# Side-chain replacements in an antibody Fv against yeast Scs2

The target was the MSP domain of Scs2, a VAMP-associated protein from *Saccharomyces cerevisiae*.

Target sequence: AVEISPDVLVYKSPLTEQSTEYASISNNSDQTIAFKVKTTAPKFYCVRPNAAVVAPGETIQVQVIFLGLTEEPAADFKCRDKFLVITLPSPYDLNGKAVADVWSDLEAEFKQQAISKKIKVKYL

Starting Fv: VH: EVTLKESGPALVKPTQTLTLTCTFSGFTSSIDDIVVGWIRQPPGKALEWLANINPEDKNDYNPSLKNRLTISKDTSKNQVVLTMTNMDPVDTATYYCARLDAIGFAVWGQGTMVTVSS VL: DIQMTQSPSSLSASVGDRVTITCLASEDISHSLAWYQQKPGKAPKLLIYAGSNLKSGVPSRFSGSGSGTDYTLTISSLQPEDFATYYCQQSDSLHETFGGGTKVEIK

In silico complex, binder last:
């Protein structure tokens, strides 16, 4: 099975500085998977890698880099940012192509095997 | 203190290409790590958003002006550059650059007035 | 794209008056709404972010309220330095949109 964690990325003060949190994608299946990461707030984060393959039995760490704010937000500010991690089987050699270039083909063939997870963001 | 300053020509002839530069000064991280937007304001009129440059080079443009605008960065000089092609007298405005985050456009340049006339 | 309709376009008020300015979005913008003050010849100054949060250094007579598509800026007791033009702006989408502005003039 493919497991994606955590449910919530937590960024701690000072929120005026860049900081990195991690998402984890574990491929406990017997075939290679591909993933990509989408977000509601692409302006405020760098995601590295934002798409890649994960071999059978492997776990990949995804850096989710919060880029910082111009000032500390009010104590009652509610972050509404979200990430969506989507995985698909990727049983074929990509022949040097990026995951983005083959994603629609993988979707067309394997969409019923897709696994996705929504990840929320909180500020502390 | 981090500040932004716009620079470019005050006068441009119709059909010419406008190039504006937004320069960061003060103690800051790389411009690769922030969102910078361009906003213009014709004399006596409302603010109009033009473009944002994002950290991973995924730029966003006002769709009514998309074919005329290019936003880019020069990391060696801590500058964000806006180009706007085929200038017309209706493009006469004050042009601002500003830093955007989840708080909003909290840091603005002073603006630079660009007049488009023969 | 999300359109922002701001009203009124102008108003006249006296020092001490309560002033209310409204901003209507064409679709739900999930509190991604900022208010700016602009004086002639100056860059806009951020007052309110995320619908209701006061930016540091902004006087407490300014407040923001609303949700969904309807947002309001209130100045509880207008001061001489508050005569300016006010703009709302949404950042819910990748394309930023400003309202048309409200000029607040001395009566």
């Amino acid at each position: 099975a493919v497991e994606i964690s955590p449910d919530v990325l937590v960024y701690k003060s000072p929120l005026t500085e860049q900081s990195t949190e991690y998402a984890s994608i574990s491929n406990n299946s017997d075939q290679t998977i591909a993933f990509k990461v989408k977000t509601t707030a692409p302006k405020f984060y760098c995601v590295r890698p934002n798409a890649a393959v994960v071999a059978p039995g492997e776990t990949i760490q995804v850096q989710v880099i919060f880029l910082g704010l111009t000032e500390e937000p009010a104590a009652d500010f509610k972050c509404r940012d979200k990430f969506l991690v989507i995985t698909l089987p990727s049983p074929y050699d990509l022949n040097g192509k990026a995951v983005a270039d083959v994603w629609s083909d993988l979707e067309a063939e394997f969409k019923q095997q897709a696994i996705s997870k929504k990840i929320k963001v909180k500020y502390l | 203190e981090v500040t932004l300053k716009e620079s470019g020509p005050a006068l441009v002839k119709p059909t010419q290409t406008l190039t504006l530069t937004c320069t960061f000064s003060g103690f800051t991280s790389s411009i690769d790590d922030i969102v910078v937007g361009w906003i213009r304001q014709p004399p006596g009129k409302a603010l109009e958003w033009l473009a944002n440059i994002n950290p991973e080079d995924k730029n966003d443009y006002n769709p009514s002006l998309k074919n005329r605008l290019t936003i880019s960065k020069d990391t060696s000089k801590n500058q964000v550059v806006l180009t706007m092609t085929n200038m017309d007298p209706v493009d006469t405005a004050t042009y601002y650059c500003a830093r955007l985050d989840a708080i909003g456009f909290a840091v603005w340049g002073q603006g630079t007035m660009v007049t488009v006339s023969s | 794209d999300i359109q922002m309709t701001q009203s009124p376009s102008s108003l006249s008020a006296s020092v001490g008056d309560r002033v209310t300015i409204t901003c209507l979005a064409s679709e739900d913008i999930s509190h991604s709404l900022a208010w700016y003050q602009q004086k002639p010849g100056k860059a806009p100054k951020l007052l309110i972010y995320a619908g209701s949060n006061l930016k540091s250094g902004v006087p407490s007579r300014f407040s923001g309220s609303g949700s969904g598509t309807d947002y309001t800026l209130t100045i509880s007791s207008l001061q001489p330095e508050d005569f300016a033009t006010y703009y709302c702006q949404q950042s819910d989408s990748l394309h930023e949109t400003f309202g048309g502005g409200t000029k607040v003039e001395i009566k």

The site consisted mostly of target loops, including Pro42 to Phe44 and a long stretch from Leu67 to Arg80. Below, binder residues carry HC (heavy chain) or LC (light chain), and residues without a prefix belong to the target. Numbering is sequential along each chain. All structures and binding effects described here came from computation, not measurement.

## Variant 1: HC Ile103→Val and LC Ser91→Tyr

Computed binding went down sharply with this pair. HC Ile103 had rested against Leu69 and Pro73, and LC Ser91 had hydrogen-bonded to Lys43. The variant could not be placed reliably on the target, so crowding of Lys43 by the bulky tyrosine is only a possible explanation.

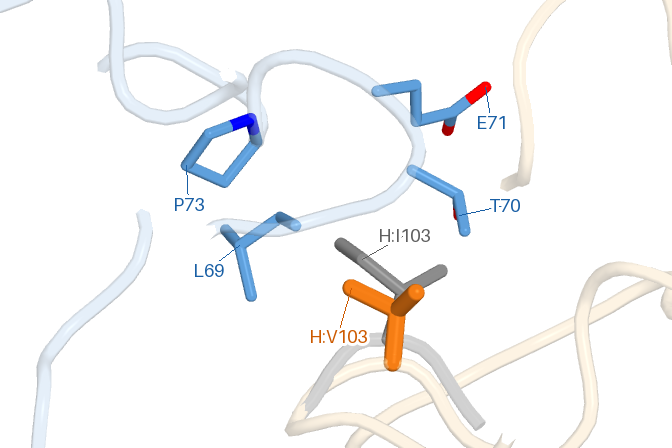
HC Ile103→Val near Leu69, Thr70, Glu71 and Pro73, with the old side chain gray, the new one orange and target residues blue. These views use one predicted model apiece and draw its polar contacts as dashes; only those that persist from model to model count as bonds in the text.

## Variant 2: LC Asn53→Tyr and LC Lys55→Arg

These CDR-L2 replacements were predicted to improve binding, and both were carried forward. LC Asn53 had hardly reached the target, whereas tyrosine lay against Asp76 and Phe77 and hydrogen-bonded to the Lys78 backbone. LC Arg55 preserved the salt bridge to Glu71, although LC Ser56 lost its hydrogen bonds there. The added aromatic surface plausibly helped, but neither replacement was tested alone.

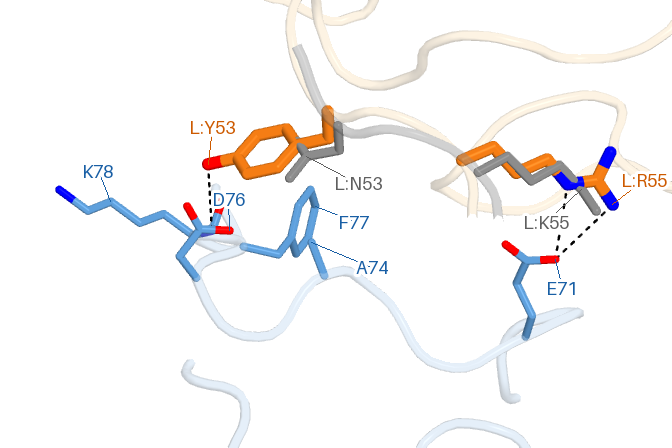
LC Asn53→Tyr and LC Lys55→Arg with Glu71, Ala74, Asp76, Phe77 and Lys78.

## Variant 3: HC Ile103→Gln

Computed binding went up with glutamine, which joined the best design so far. Where isoleucine had leaned on Glu71, glutamine hydrogen-bonded to that residue's backbone and touched Leu69. LC Arg55 gained a hydrogen bond to Thr70, while LC Tyr53 lost its bond to Lys78. A side chain that does not branch close to its backbone may fit this loop more easily.

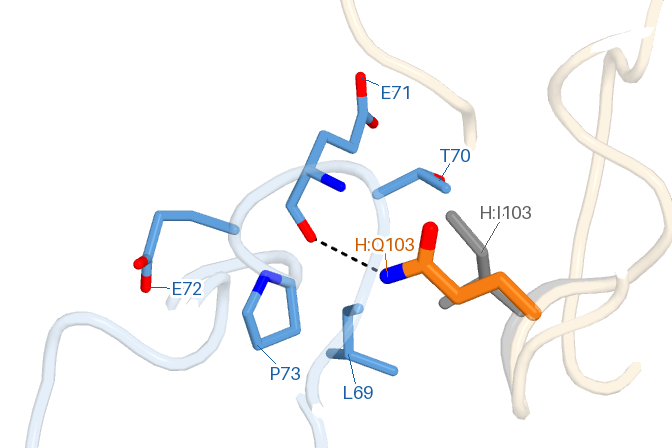
HC Ile103→Gln beside the target loop from Leu69 to Pro73.

## Variant 4: LC Ser30→Asp

This replacement left predicted binding about the same and was not kept. Serine had only grazed Arg80, and aspartate formed a salt bridge with it, while hydrogen bonds from HC Gln103 and the LC Ser91 backbone disappeared. Charge pairs often gain little, because both partners must shed water to meet.

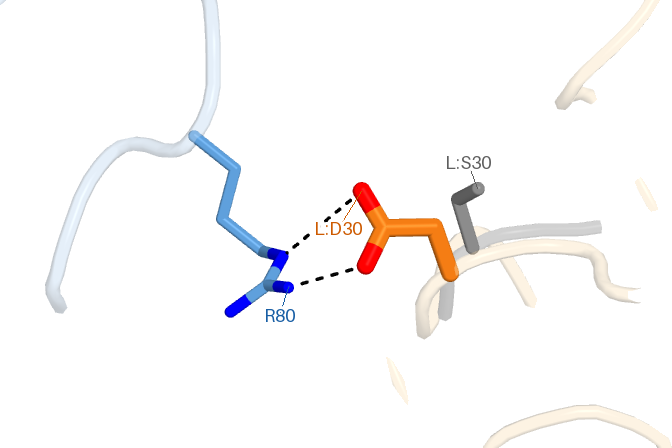
LC Ser30→Asp next to Arg80.

## Variant 5: LC Tyr49→Phe

Removing this framework hydroxyl was predicted to impair binding severely. The ring still met Phe77, but the hydrogen bond to the Ala74 backbone was gone, and HC Val35 and LC Leu94 lost contact with Lys43. The hydroxyl probably anchored the long target loop in a way that ring contact alone could not.

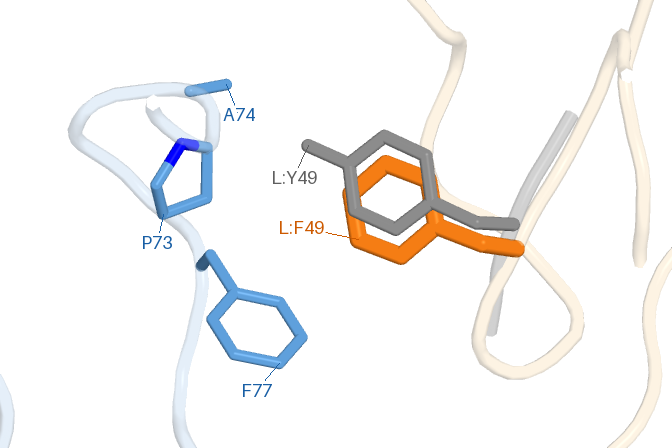
LC Tyr49→Phe with Pro73, Ala74 and Phe77.

## Variant 6: HC Asn54→Arg and LC Ser91→Gly

With these replacements computed binding went up, and both were retained. HC Asn54 had scarcely met Lys43, while the longer arginine lay along it and hydrogen-bonded to the Pro42 backbone. LC Gly91 gave up serine's side-chain hydrogen bond to Lys43 but kept the backbone one. Extra reach from HC, extra room from LC, or both may have helped.

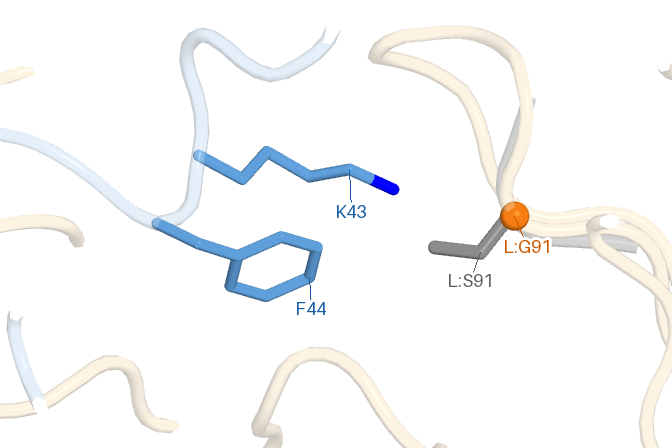
LC Ser91→Gly beside Lys43 and Phe44.

## Variant 7: HC Ala102→Lys

Lysine made no appreciable difference to predicted binding and was not adopted. It kept alanine's contact with Phe44, reached Phe66 and formed a salt bridge with Asp81. Meanwhile LC His31 lost its hydrogen bond to Arg80, which may have offset the gains.

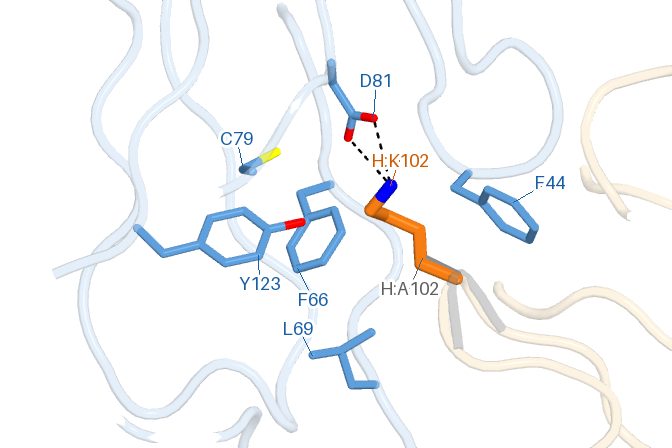
HC Ala102→Lys among Phe44, Phe66, Leu69, Cys79, Asp81 and Tyr123.

## Variant 8: HC Asp101→Phe and LC Ser30→Asp

Computed binding held steady, so the pair was set aside. Phenylalanine stayed against Leu69 and exchanged the hydrogen bonds of HC Asp101 to Thr70 for nonpolar contact. HC Gln103 picked up a bond to the Thr70 backbone, possibly compensating, and LC Asp30 again paired with Arg80.

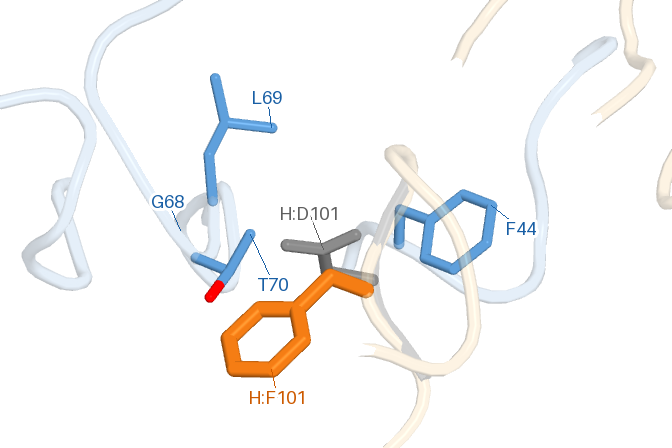
HC Asp101→Phe with Phe44, Gly68, Leu69 and Thr70.

## Variant 9: LC Ser56→Lys and LC Ser93→Trp

This variant was predicted to bind about as well as the best design so far, which stayed in place. Lysine added contact with Glu71, and tryptophan with Thr40 and Pro42. Both positions kept their backbone hydrogen bonds, to Glu71 and Lys43 respectively, which may be why the side chains mattered little.

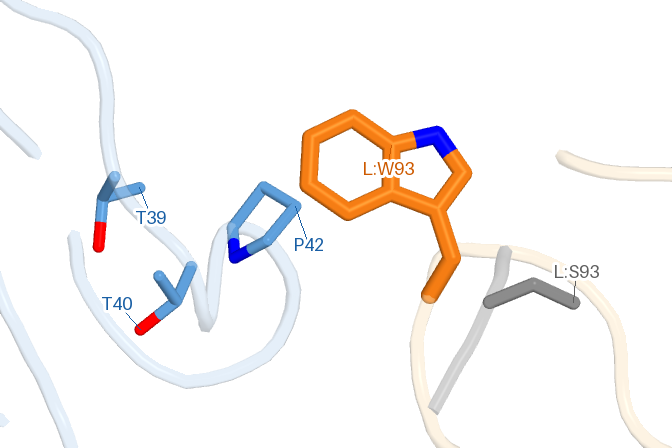
LC Ser93→Trp near Thr39, Thr40 and Pro42.

## Variant 10: HC Gln103→Arg and LC Ser30→Tyr

Together these were predicted to impair binding. HC Gln103 by now only skimmed the target, whereas arginine hydrogen-bonded to Thr70 and formed a salt bridge with Glu71. However, LC Arg55 and LC Ser56 lost contacts in that same spot, suggesting competition for partners. LC Tyr30, like serine, hardly engaged Arg80.

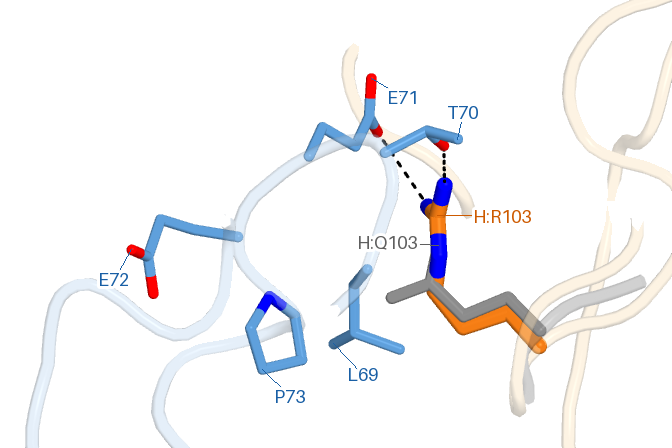
HC Gln103→Arg alongside Leu69 to Pro73.

## Variant 11: HC Gln103→Leu and LC Ser30→Asp

Predicted binding was essentially unchanged, and neither replacement was kept. Leucine sat more firmly against Leu69 than glutamine had, and LC Asp30 bridged to Arg80, but LC Arg55 lost its hydrogen bond to Thr70. Glutamine's amide thus appeared dispensable in this setting.

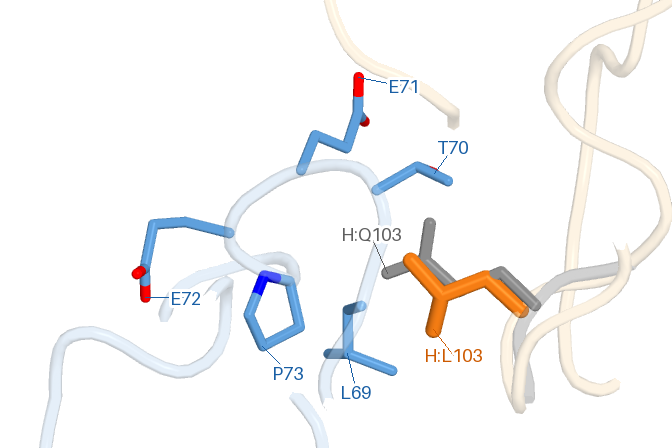
HC Gln103→Leu alongside Leu69 to Pro73.

## Variant 12: HC Ala102→Trp

Computed binding went down with tryptophan. Beyond alanine's partner Phe44, it reached Phe66, Leu69, Pro73 and Phe77 and hydrogen-bonded to Tyr123. Yet LC Tyr49 lost contact with Phe77, and LC His31 its hydrogen bond to Arg80. The rigid ring may have entered this hydrophobic patch at its neighbors' expense.

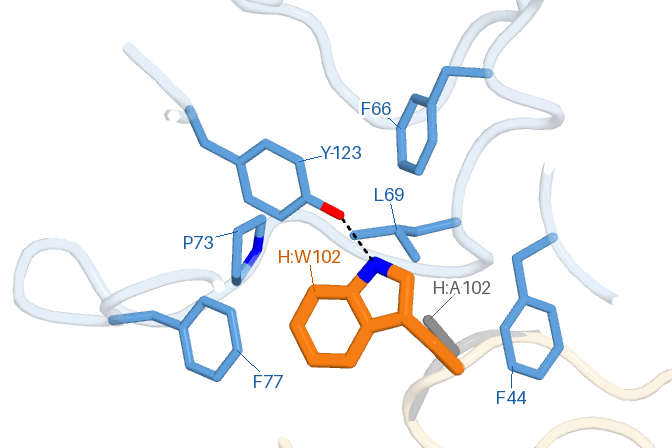
HC Ala102→Trp among Phe44, Phe66, Leu69, Pro73, Phe77 and Tyr123.

## Variant 13: HC Ala106→Gln and LC Ser93→Lys

The pair had little effect on computed binding and was not retained. Glutamine touched Thr70 as alanine had, and LC Lys93 preserved the backbone hydrogen bond to Lys43. Contacts shifted elsewhere, but the longer side chains found no new partners.

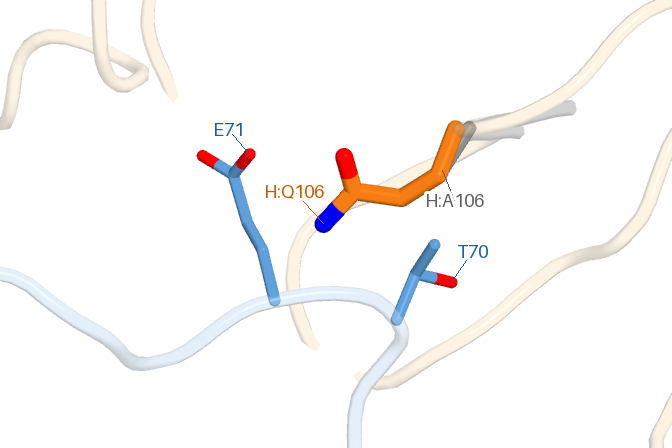
HC Ala106→Gln beside Thr70 and Glu71.

## Variant 14: HC Ala102→Ile and LC Leu94→Ile

The two isoleucines were predicted to impair binding. HC Ile102 extended from Phe44 to Leu69, Phe77 and Tyr123, and LC Tyr49 again parted from Phe77. LC Ile94 largely lost leucine's contact with Pro42 and Lys43. Either loss could have contributed.

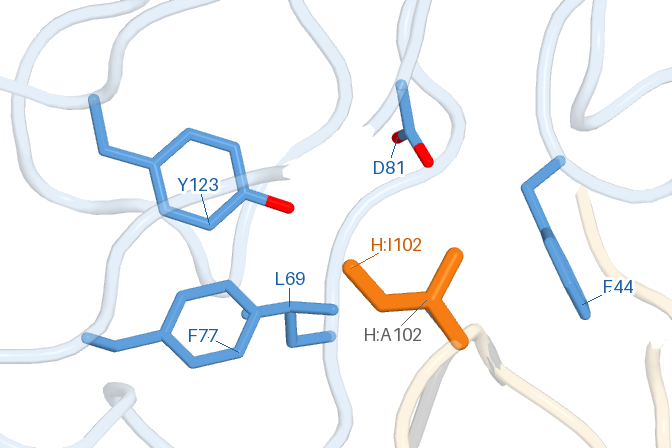
HC Ala102→Ile with Phe44, Leu69, Phe77, Asp81 and Tyr123.

## Variant 15: HC Asp33→Phe and LC His31→Tyr

Computed binding stayed level, and neither aromatic replacement was adopted. HC Phe33 settled against Gln18 and Cys46, where aspartate had made little contact. LC Tyr31 remained against Arg80 but lacked histidine's hydrogen bond. The effects may have cancelled, or both may have been small.

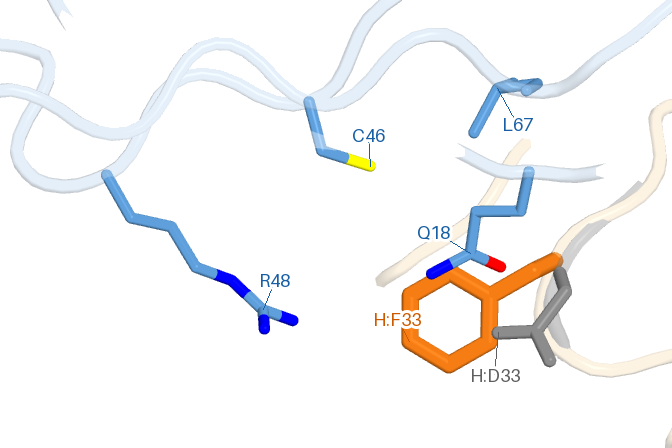
HC Asp33→Phe near Gln18, Cys46, Arg48 and Leu67.

## Variant 16: LC His31→Tyr and LC Leu94→Ile

No clear change in binding was predicted, and the best design so far stood. The hydrogen bond from LC His31 to Arg80 vanished, and LC Ile94 drew away from Pro42 and Lys43. Tolerance of these losses pointed to HC Ile102 as the likelier problem in variant 14.

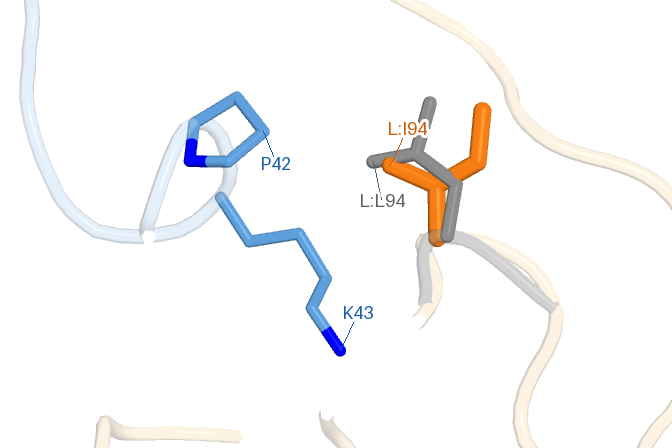
LC Leu94→Ile beside Pro42 and Lys43.

## Variant 17: HC Ala102→Ile and HC Val107→His

This combination sent computed binding down. HC Ile102 added Leu69 to its Phe44 contact, and histidine met Thr70, which valine had only brushed. LC His31 lost its bond to Arg80, but that had been tolerated before, so the contacts offered no clear explanation. A second decline with HC Ile102 suggested that its branched shape fitted poorly.

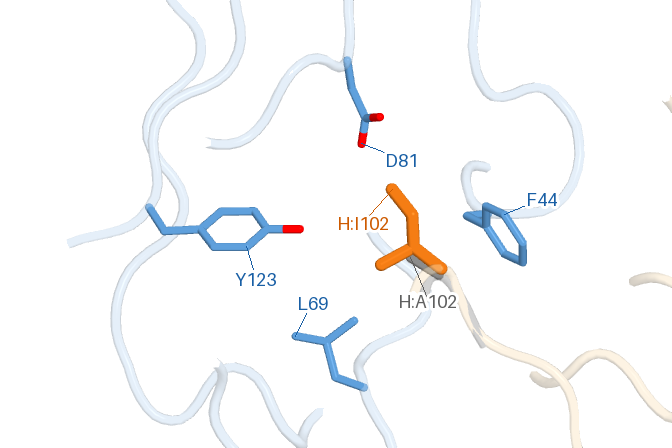
HC Ala102→Ile with Phe44, Leu69, Asp81 and Tyr123.

## Variant 18: HC Arg54→Gly and HC Ala102→Lys

These replacements were predicted to impair binding slightly. Glycine lost arginine's hydrogen bond to the Pro42 backbone and its contact with Lys43, while HC Lys102 again paired with Asp81. Because that lysine alone had been neutral, the small cost probably came from removing HC Arg54.

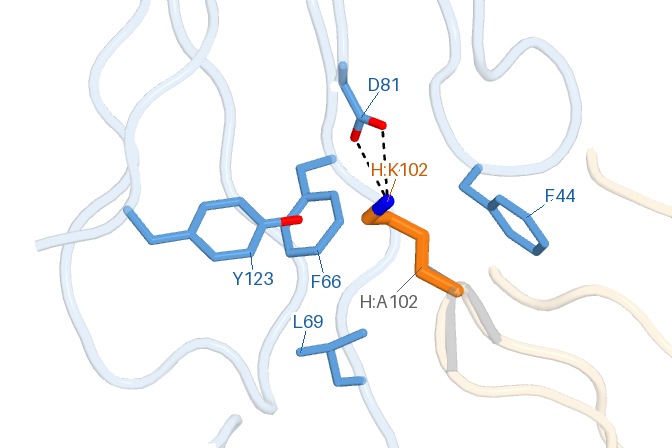
HC Ala102→Lys among Phe44, Phe66, Leu69, Asp81 and Tyr123.

## The resulting design

Variant 6 ranked best overall, combining HC Asn54→Arg, HC Ile103→Gln, LC Asn53→Tyr, LC Lys55→Arg and LC Ser91→Gly. Its interface was modelled with confidence, and its predicted binding was far better than that of the starting Fv.

Final Fv: VH: EVTLKESGPALVKPTQTLTLTCTFSGFTSSIDDIVVGWIRQPPGKALEWLANIRPEDKNDYNPSLKNRLTISKDTSKNQVVLTMTNMDPVDTATYYCARLDAQGFAVWGQGTMVTVSS VL: DIQMTQSPSSLSASVGDRVTITCLASEDISHSLAWYQQKPGKAPKLLIYAGSYLRSGVPSRFSGSGSGTDYTLTISSLQPEDFATYYCQQGDSLHETFGGGTKVEIK

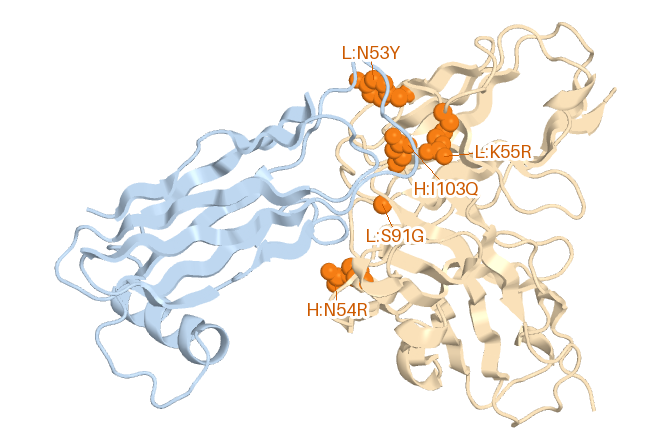
The whole final complex, with the target pale blue, the binder pale orange and side chains that differ from the start as orange spheres.

## What this target wants from a binder

Along the long target loop, the predictions favored tyrosine at LC 49, with its ring against Phe77 and its hydroxyl bonded to the Ala74 backbone. They also favored an aromatic LC Tyr53 together with a positive LC Arg55 facing Glu71. HC Asp101 engaged Leu69 and Thr70, although phenylalanine was tolerated in a paired variant. At HC 103, glutamine outperformed isoleucine, and leucine appeared comparable to glutamine.

Around Lys43, the favored arrangement combined a negative LC Glu96, backbone hydrogen bonds from LC 91 and LC 93, and the pairing of a long HC Arg54 with a minimal LC Gly91. HC Leu100 and HC Ala102 supplied nonpolar contact with Phe44.

The predictions argued against removing the LC Tyr49 hydroxyl and against tryptophan or, probably, isoleucine at HC 102, where alanine sufficed and flexible lysine was tolerated. HC Val103 with LC Tyr91, and HC Arg103 with LC Tyr30, were disfavored as pairs. Extra salt bridges to Arg80 or Asp81 brought no predicted gain, so each new contact is best weighed against what its neighbors lose.